# A nanobody against a YbaB/EbfC protein, mutant by mutant

Our target is a nucleoid-associated protein of the YbaB/EbfC family, from an unclassified Nocardioides: MIKPETDMKRMLEQMTAQVEKTKAVAREVAELQVEGEVAEGHIKVTVTATGSLVGVHLDPKAMRMPSEDLAEAIVEASRVATQNAAVRVREIWAENGVQSDLDVASLIQGSADVETDIDKRVDEAKEAMRRHGI

And here is the nanobody we start from: QVQLVESGGGLVQPRGSLRLSCAASGFELLFYRLSWYRQAPGKEREMVSTIRVFIGRTNYSDSVKGRFTISRDNAKNTVYLHMNSLKPEDTAVYYCNANDYYDNPWGQGTQVTVSS

Predicted structure:
């Protein structure tokens, strides 16, 4: 027969392991960079998981485009890159056993907050166990 | 040099179909906006259809929407105008034009005649 204190310790160990896995996945997402392209790859945009622009590649041939058309192409490549990032973020979370109806922005924004909140709750659980002699 | 060459014009019966081609040499259409224009005798040249080849976005004049389709074949460096449900008022010389920062080449035109 398993005692209640032993069940609590096992549950805390499982929670701690899941927390560390979740933190590792959140770091992977926070470092993600994803490309989108138009004009058969001659115009590329690189974005972060949140869709923040970090790079633009323009082949020299693209520089003959009228400026309005070049700007439109860059915006479209950015939309493609952002869609690709959303797909990649969902894949990363799903591969690690996390499936959510939340949108990509909510998953990304919550990553740092989740780490802080989880650490606090784990510390509180460890203190409670210590008070009970486990 | 840069050139655009139209082809595929001819005589066609009402409600008939025709495919025009605009082939480019000396530059790559992939990076440009290509437009089809037409000019009937005694009338001003008017825009028919446009494609932003670099992203594939298309636009049509109201007079041809639903009847004409513009498309691209980047491997052949060619843009097409598929004309369906042709009417006598579609009779004109059809020109293609590419919008480039430095050059705005025009083709020499291809005649489309829809018999009445």
């Amino acid at each position: 027969m398993i005692k209640p204190e032993t069940d609590m310790k096992r549950m805390l160990e499982q929670m701690t392991a899941q927390v560390e896995k979740t933190k590792a996945v959140a770091r992977e997402v926070a470092e993600l960079q994803v490309e989108g392209e138009v004009a058969e790859g001659h115009i590329k945009v690189t974005v972060t998981a949140t869709g923040s622009l970090v790079g633009v590649h323009l082949d020299p041939k693209a520089m003959r485009m009228p400026s309005e058309d070049l700007a439109e192409a860059i915006v479209e490549a950015s939309r493609v890159a952002t869609q690709n990032a959303a797909v990649r973020v969902r894949e990363i979370w799903a591969e690690n056993g996390v499936q959510s109806d939340l949108d990509v922005a909510s998953l990304i924004q919550g990553s740092a907050d989740v780490e802080t909140d989880i650490d606090k709750r784990v510390d509180e659980a460890k203190e409670a166990m210590r008070r009970h002699g486990i | 040099q840069v050139q655009l060459v139209e082809s595929g014009g001819g005589l066609v019966q009402p409600r008939g179909s025709l495919r025009l081609s605009c082939a480019a040499s000396g530059f790559e259409l992939l990076f440009y906006r290509l437009s089809w224009y037409r000019q009937a005798p005694g009338k001003e040249r008017e825009m028919v259809s446009t494609i932003r080849v670099f992203i594939g976005r298309t636009n049509y004049s109201d007079s041809v929407k639903g009847r004409f389709t513009i498309s691209r074949d980047n491997a052949k460096n060619t843009v097409y105008l598929h004309m369906n449900s042709l009417k006598p008022e579609d009779t004109a010389v059809y020109y293609c034009n590419a919008n480039d920062y430095y050059d705005n080449p025009w083709g020499q035109g291809t005649q489309v005649t829809v018999s009445s």

Let's look at the site. On the target, strand residue V38 leads into a loop carrying A39, E40 and H42. Nearby, a helical stretch holds the basic K61 and R64, and a loop through M65 and P66 leads on to an acidic helix surface with D69, E72 and E76.

Numbering runs sequentially along each chain and follows no antibody scheme. Every structure here is a computed model, and every binding effect is predicted rather than measured. Mutations are always in the binder, and each mutant is built on and compared with the best design so far, which we call the reference.

## 1. R52L

We begin in CDR2, where R52 lies against target E72 and forms a salt bridge with it. With R52L, the complex is predicted to hold about as well as before.

Leucine only grazes E72, and binder I55 loses its contact there too. The salt bridge seems dispensable, perhaps because binder R57 also pairs with E72. The starting design remains our reference.

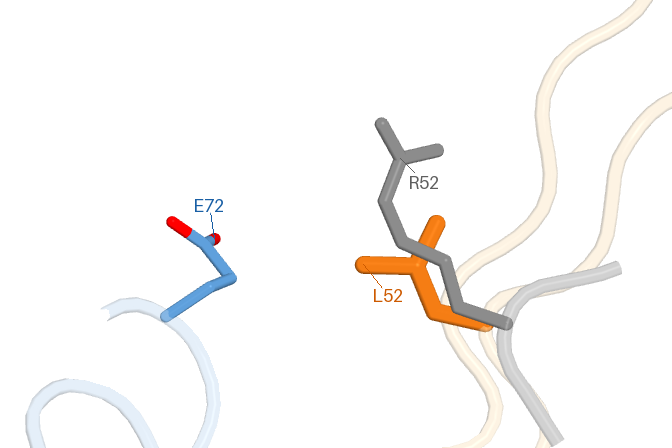
R52L beside target E72, with the old side chain in gray, the new one in orange and the target in blue. Only one of the repeated predictions is pictured each time, with dashes for its possible hydrogen bonds; only those that persist from model to model count as bonds in the text.

## 2. F31T

In CDR1, F31 nestles among target A39, H42, K61, A62 and M65. What F31T does, basically, is reduce predicted binding sharply.

The mutant has no reliable placement on the target. A small, polar threonine probably cannot fill the space the ring occupies, and we keep F31.

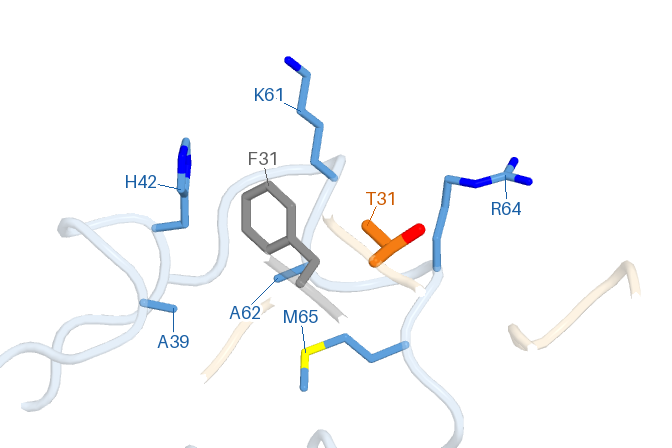
F31T among target A39, H42, K61, A62, R64 and M65.

## 3. R33H

Next is R33H, at a CDR1 arginine that forms a salt bridge with target D69. The predicted verdict is an equivalent binder.

Histidine hardly reaches D69, which suggests that this charge pair adds little in the present setting. The reference stays.

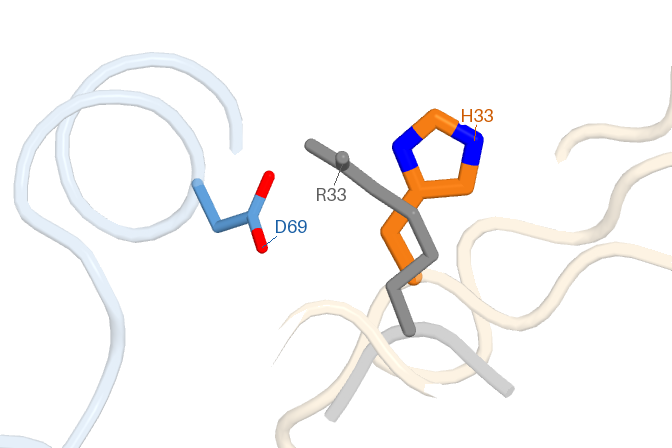
R33H next to target D69.

## 4. F31Q/D100Q

Here we replace both the F31 ring, seated between target H42 and M65, and D100 in CDR3, which pairs with target R64. Judged against the reference, F31Q/D100Q confers greatly diminished predicted binding.

The modelled interface is too uncertain to read. Losing the ring is a plausible cause, given F31T, but we cannot separate the two mutations. Neither is kept.

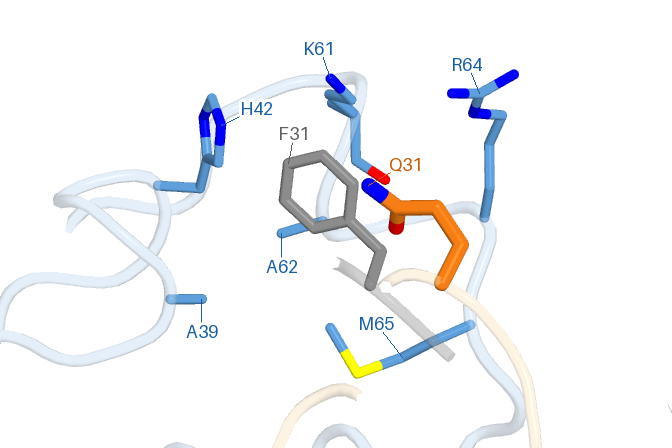
F31Q with target A39, H42, K61, A62, R64 and M65.

## 5. E28G

E28, in CDR1, rests against target K61 and forms a salt bridge with it. When E28G is evaluated, the computed call is strongly unfavorable.

No dependable binding arrangement emerges. Glycine removes the charge partner for K61 and may also loosen the loop, and either could explain the loss. E28 stays.

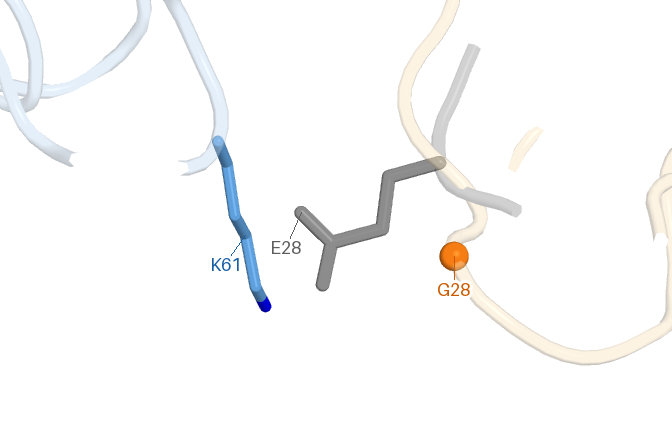
E28G near target K61, with the mutant laid onto the earlier design's pose.

## 6. I55L/N99E

I55, in CDR2, touches target V38, E72 and E76, while N99, in CDR3, has no steady partner. With I55L/N99E, predicted binding deteriorates relative to the reference.

We get no trustworthy pose. Leucine may fit less well than the beta-branched isoleucine, or the new glutamate may be unwelcome near an acidic surface. We drop both.

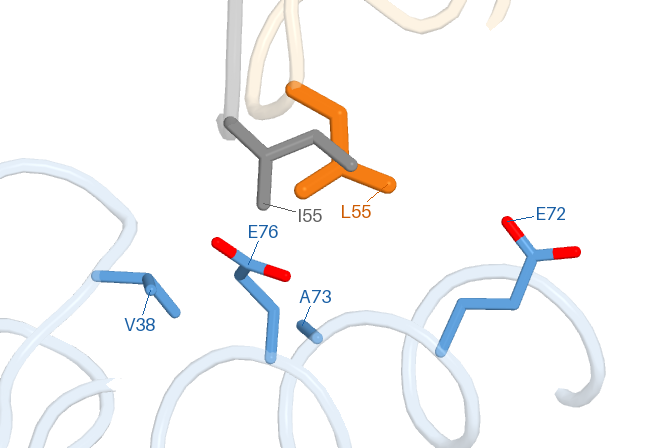
I55L against target V38, E72, A73 and E76.

## 7. D100G/Y101A

Now take two neighbors in CDR3: D100, salt-bridged to target R64, and Y101, resting on target P66. Owing to D100G/Y101A, the complex is predicted to strengthen.

G100 only brushes R64 and P66, but A101 makes a backbone-to-backbone hydrogen bond with R64 and settles against both it and target M65. Smaller residues may let the main chain come closer, though we cannot credit either mutation alone. This mutant becomes the reference.

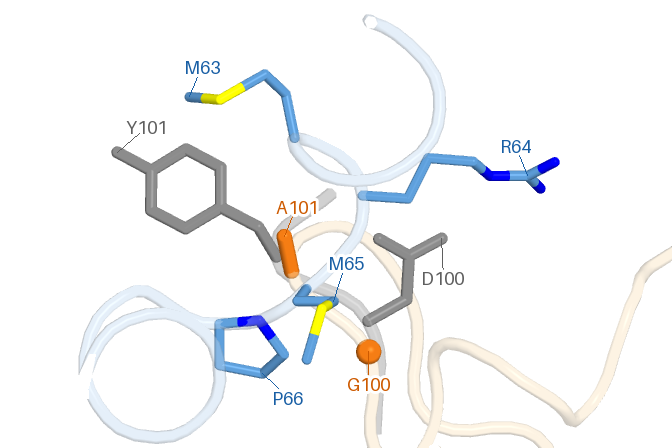
D100G/Y101A alongside target M63, R64, M65 and P66.

## 8. F27E/F31T

Back in CDR1, F27 has no steady target contact, and F31 now sits against target H42, K61, A62 and M65. What F27E/F31T does is cut predicted binding severely.

E27 gains a salt bridge to target R64, and T31 touches K61, R64 and M65, but its hold on H42 and A62 is gone. In CDR2, binder F54 trades its backbone hydrogen bond with target A39 for simple packing, and I55 leaves target V38. The new charge pair apparently cannot make up for this, and we keep neither mutation.

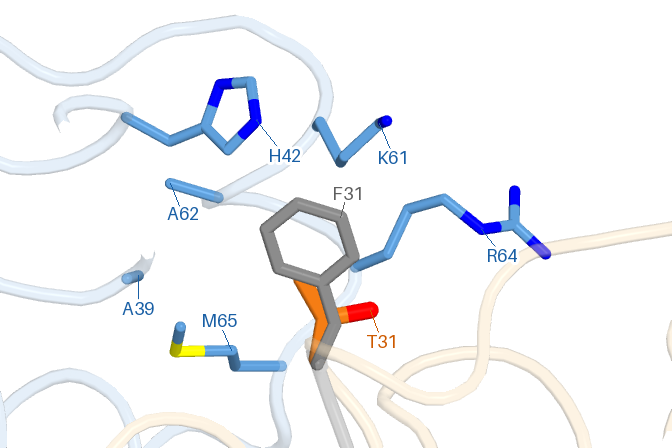
F31T surrounded by target A39, H42, K61, A62, R64 and M65.

## 9. F31Y

F31Y adds just a hydroxyl to the ring that meets target H42, K61, A62 and M65. The predicted verdict is a badly impaired binder.

Tyrosine hydrogen-bonds to H42 and touches target R64, but loses M65. Other contacts rearrange too: binder L30 leaves target E40, and binder F54 loses its backbone bond to target A39. The site seems too snug to take the hydroxyl without shifting the binder, so phenylalanine stays.

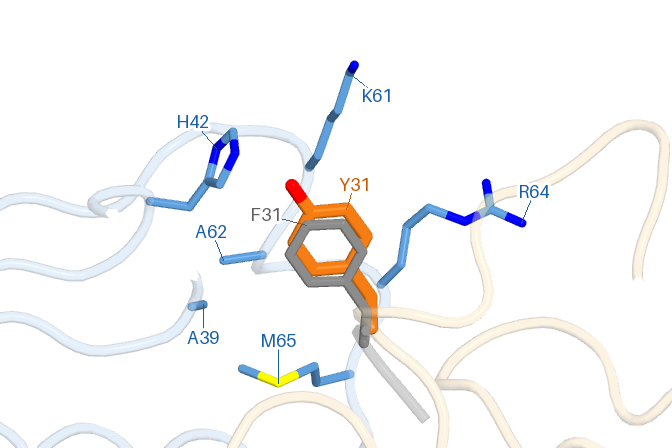
F31Y amid target A39, H42, K61, A62, R64 and M65.

## 10. L30K/R57W

L30, in CDR1, lies on target A39 and E40. R57, in CDR2, bridges to target E72 and E76, close to the like charge of target R79. Judged against the reference, L30K/R57W confers far weaker predicted binding.

The mutant cannot be placed with confidence. Tryptophan cannot form those salt bridges, and lysine puts a charge where a nonpolar side chain sat, so either might be responsible. The reference stands.

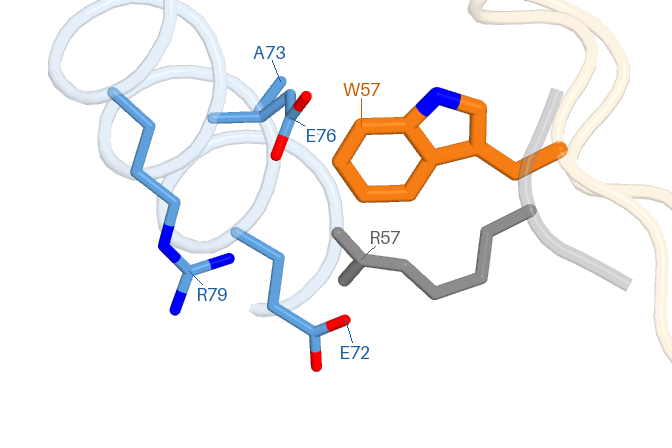
R57W with target E72, A73, E76 and R79.

## 11. F31P

We return to the ring that contacts target H42, K61, A62 and M65. For F31P, the computed call on binding is strongly unfavorable.

There is no convincing pose to inspect. Proline removes the aromatic surface and constrains the backbone, which probably spoils the fit of CDR1. We leave it behind.

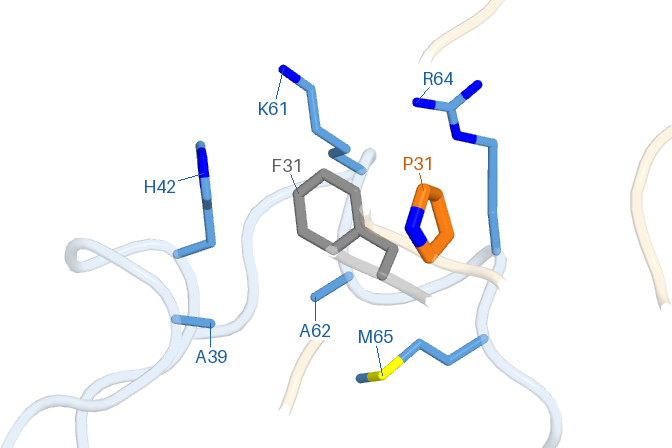
F31P facing target A39, H42, K61, A62, R64 and M65.

## 12. F31N/F54P

This mutant changes F31, with those same partners, and F54, whose backbone hydrogen-bonds to target A39 while its ring covers target M65, D69 and A73. With F31N/F54P, predicted binding deteriorates steeply.

The model gives no reliable interface. Losing F31 could be enough, and proline may also disturb the backbone pairing with A39. Neither mutation goes forward.

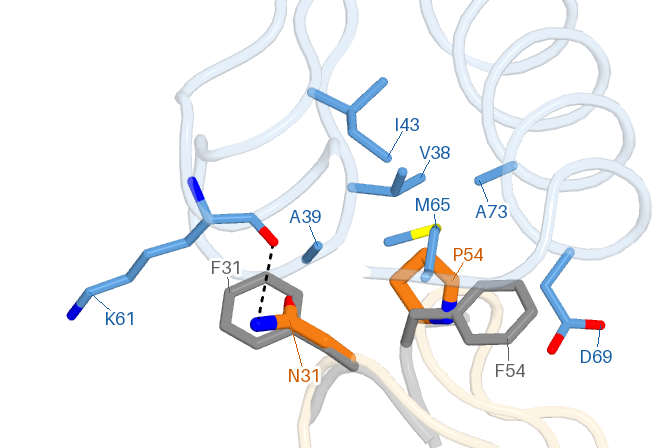
F31N/F54P with target V38, A39, I43, K61, M65, D69 and A73.

## 13. F54A

Now F54 changes alone, with its backbone on target A39 and its ring on target M65, D69 and A73. Owing to F54A, the modelled complex strengthens.

Alanine keeps the backbone hydrogen bond and fits against A39 and M65. Binder R57 gains packing on target E72, although binder A101 loses touch with M65. The main chain seems to be what matters here, and a small side chain may let CDR2 seat more comfortably. This is our new reference.

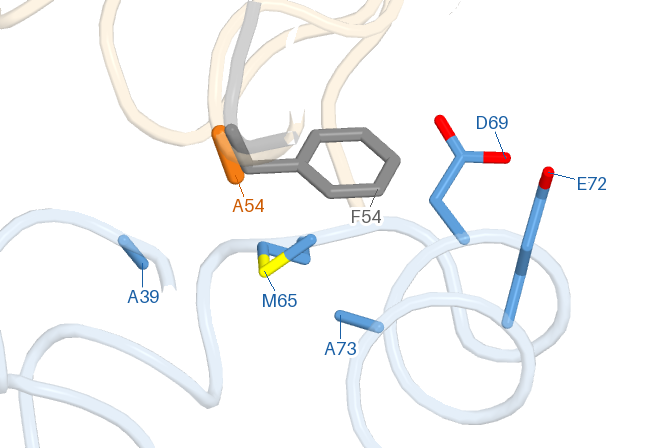
F54A beside target A39, M65, D69, E72 and A73.

## 14. R52L

In this reference, R52 leans on target D69 and forms salt bridges with both D69 and E72. What R52L does here is boost predicted binding.

Leucine lies against both residues, presumably along their carbon stems. Binder R33 picks up a salt bridge to E72, framework N74 gains packing on target E40, and binder R57 is no longer close to target R79. Recall that this mutation is neutral in mutant 1. The intervening changes, perhaps the nearby F54A, seem to let leucine reach the helix. We carry it forward.

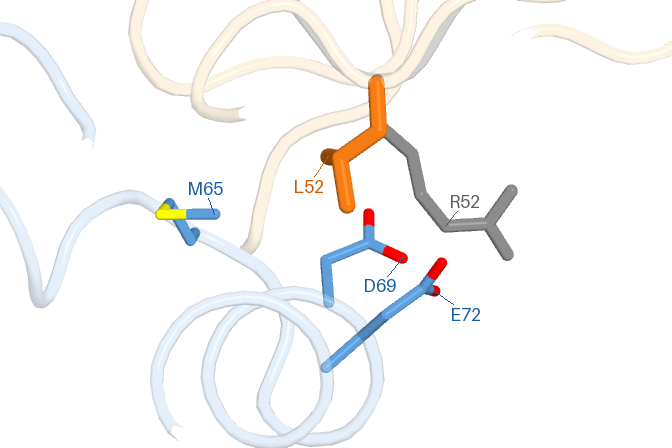
R52L against target M65, D69 and E72.

## 15. Y102W

Y102W enlarges a CDR3 ring that now rests on target R64. The predicted verdict is a binder on a par with the reference.

Tryptophan only skims target M63 and R64, so its extra surface appears to go unused. We keep tyrosine.

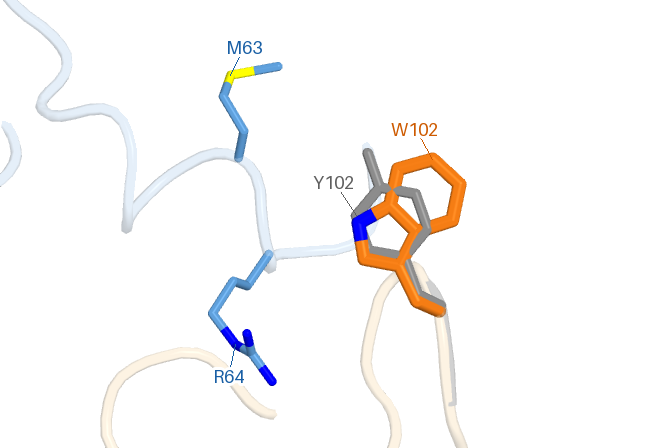
Y102W near target M63 and R64.

## 16. N99M/A101M

N99 makes glancing contact with target P66 and D69, while A101 sits on target R64 and bonds to its backbone. With N99M/A101M, predicted binding persists essentially unchanged.

M99 scarcely meets P66. M101 keeps both interactions with R64 and adds contact with P66, but binder Y102 comes off R64. Gain and loss may cancel, and the reference stays.

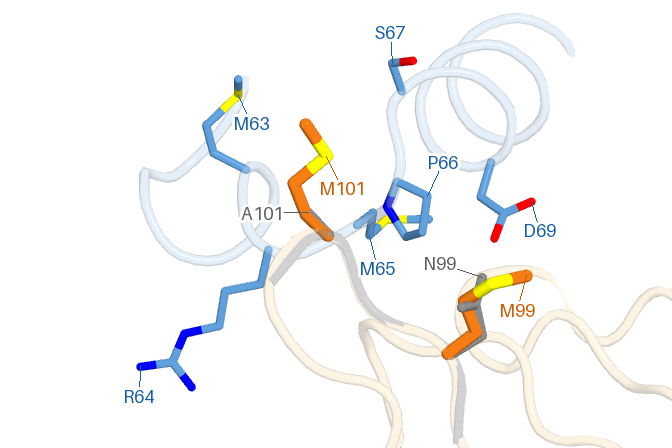
N99M/A101M with target M63, R64, M65, P66, S67 and D69.

## What this target wants from a binder

The best design overall is mutant 14, which carries R52L/F54A/D100G/Y101A. Its interface is modelled with confidence, and it is predicted to bind far better than the start.

Here is its sequence: QVQLVESGGGLVQPRGSLRLSCAASGFELLFYRLSWYRQAPGKEREMVSTILVAIGRTNYSDSVKGRFTISRDNAKNTVYLHMNSLKPEDTAVYYCNANGAYDNPWGQGTQVTVSS

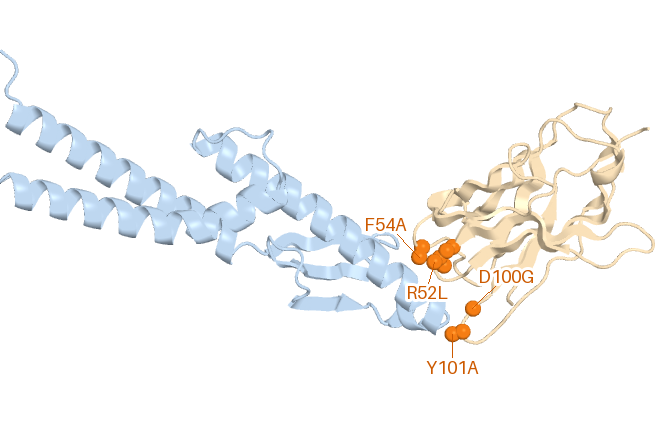
The whole final complex, with the target in pale blue, the binder in pale orange and the side chains changed by R52L/F54A/D100G/Y101A as orange spheres.

So what do the predictions favor? Above all, they favor phenylalanine at binder position 31, against target H42, K61, A62 and M65, and an acidic residue at binder position 28, opposite K61.

They also favor backbone pairing, from binder position 54 to target A39 and from binder position 101 to target R64. Alanine suits 54. Glycine at 100 with alanine at 101 suits CDR3, although methionine at 101 is tolerated alongside N99M, so small size there is no strict requirement.

Along the target's acidic helix, they favor leucine at binder position 52 once those other changes are in place, with R33 and R57 supplying the salt bridges. The binder's nonpolar L30 and I55 and its hydrogen-bonding N74 round out the interface, though none is tested alone.

What the predictions argue against is replacing F31, even with tyrosine, or stripping E28 down to glycine. The pairs L30K/R57W and I55L/N99E are also best avoided, and the added bulk tried at binder positions 99, 101 and 102 brings no expected gain.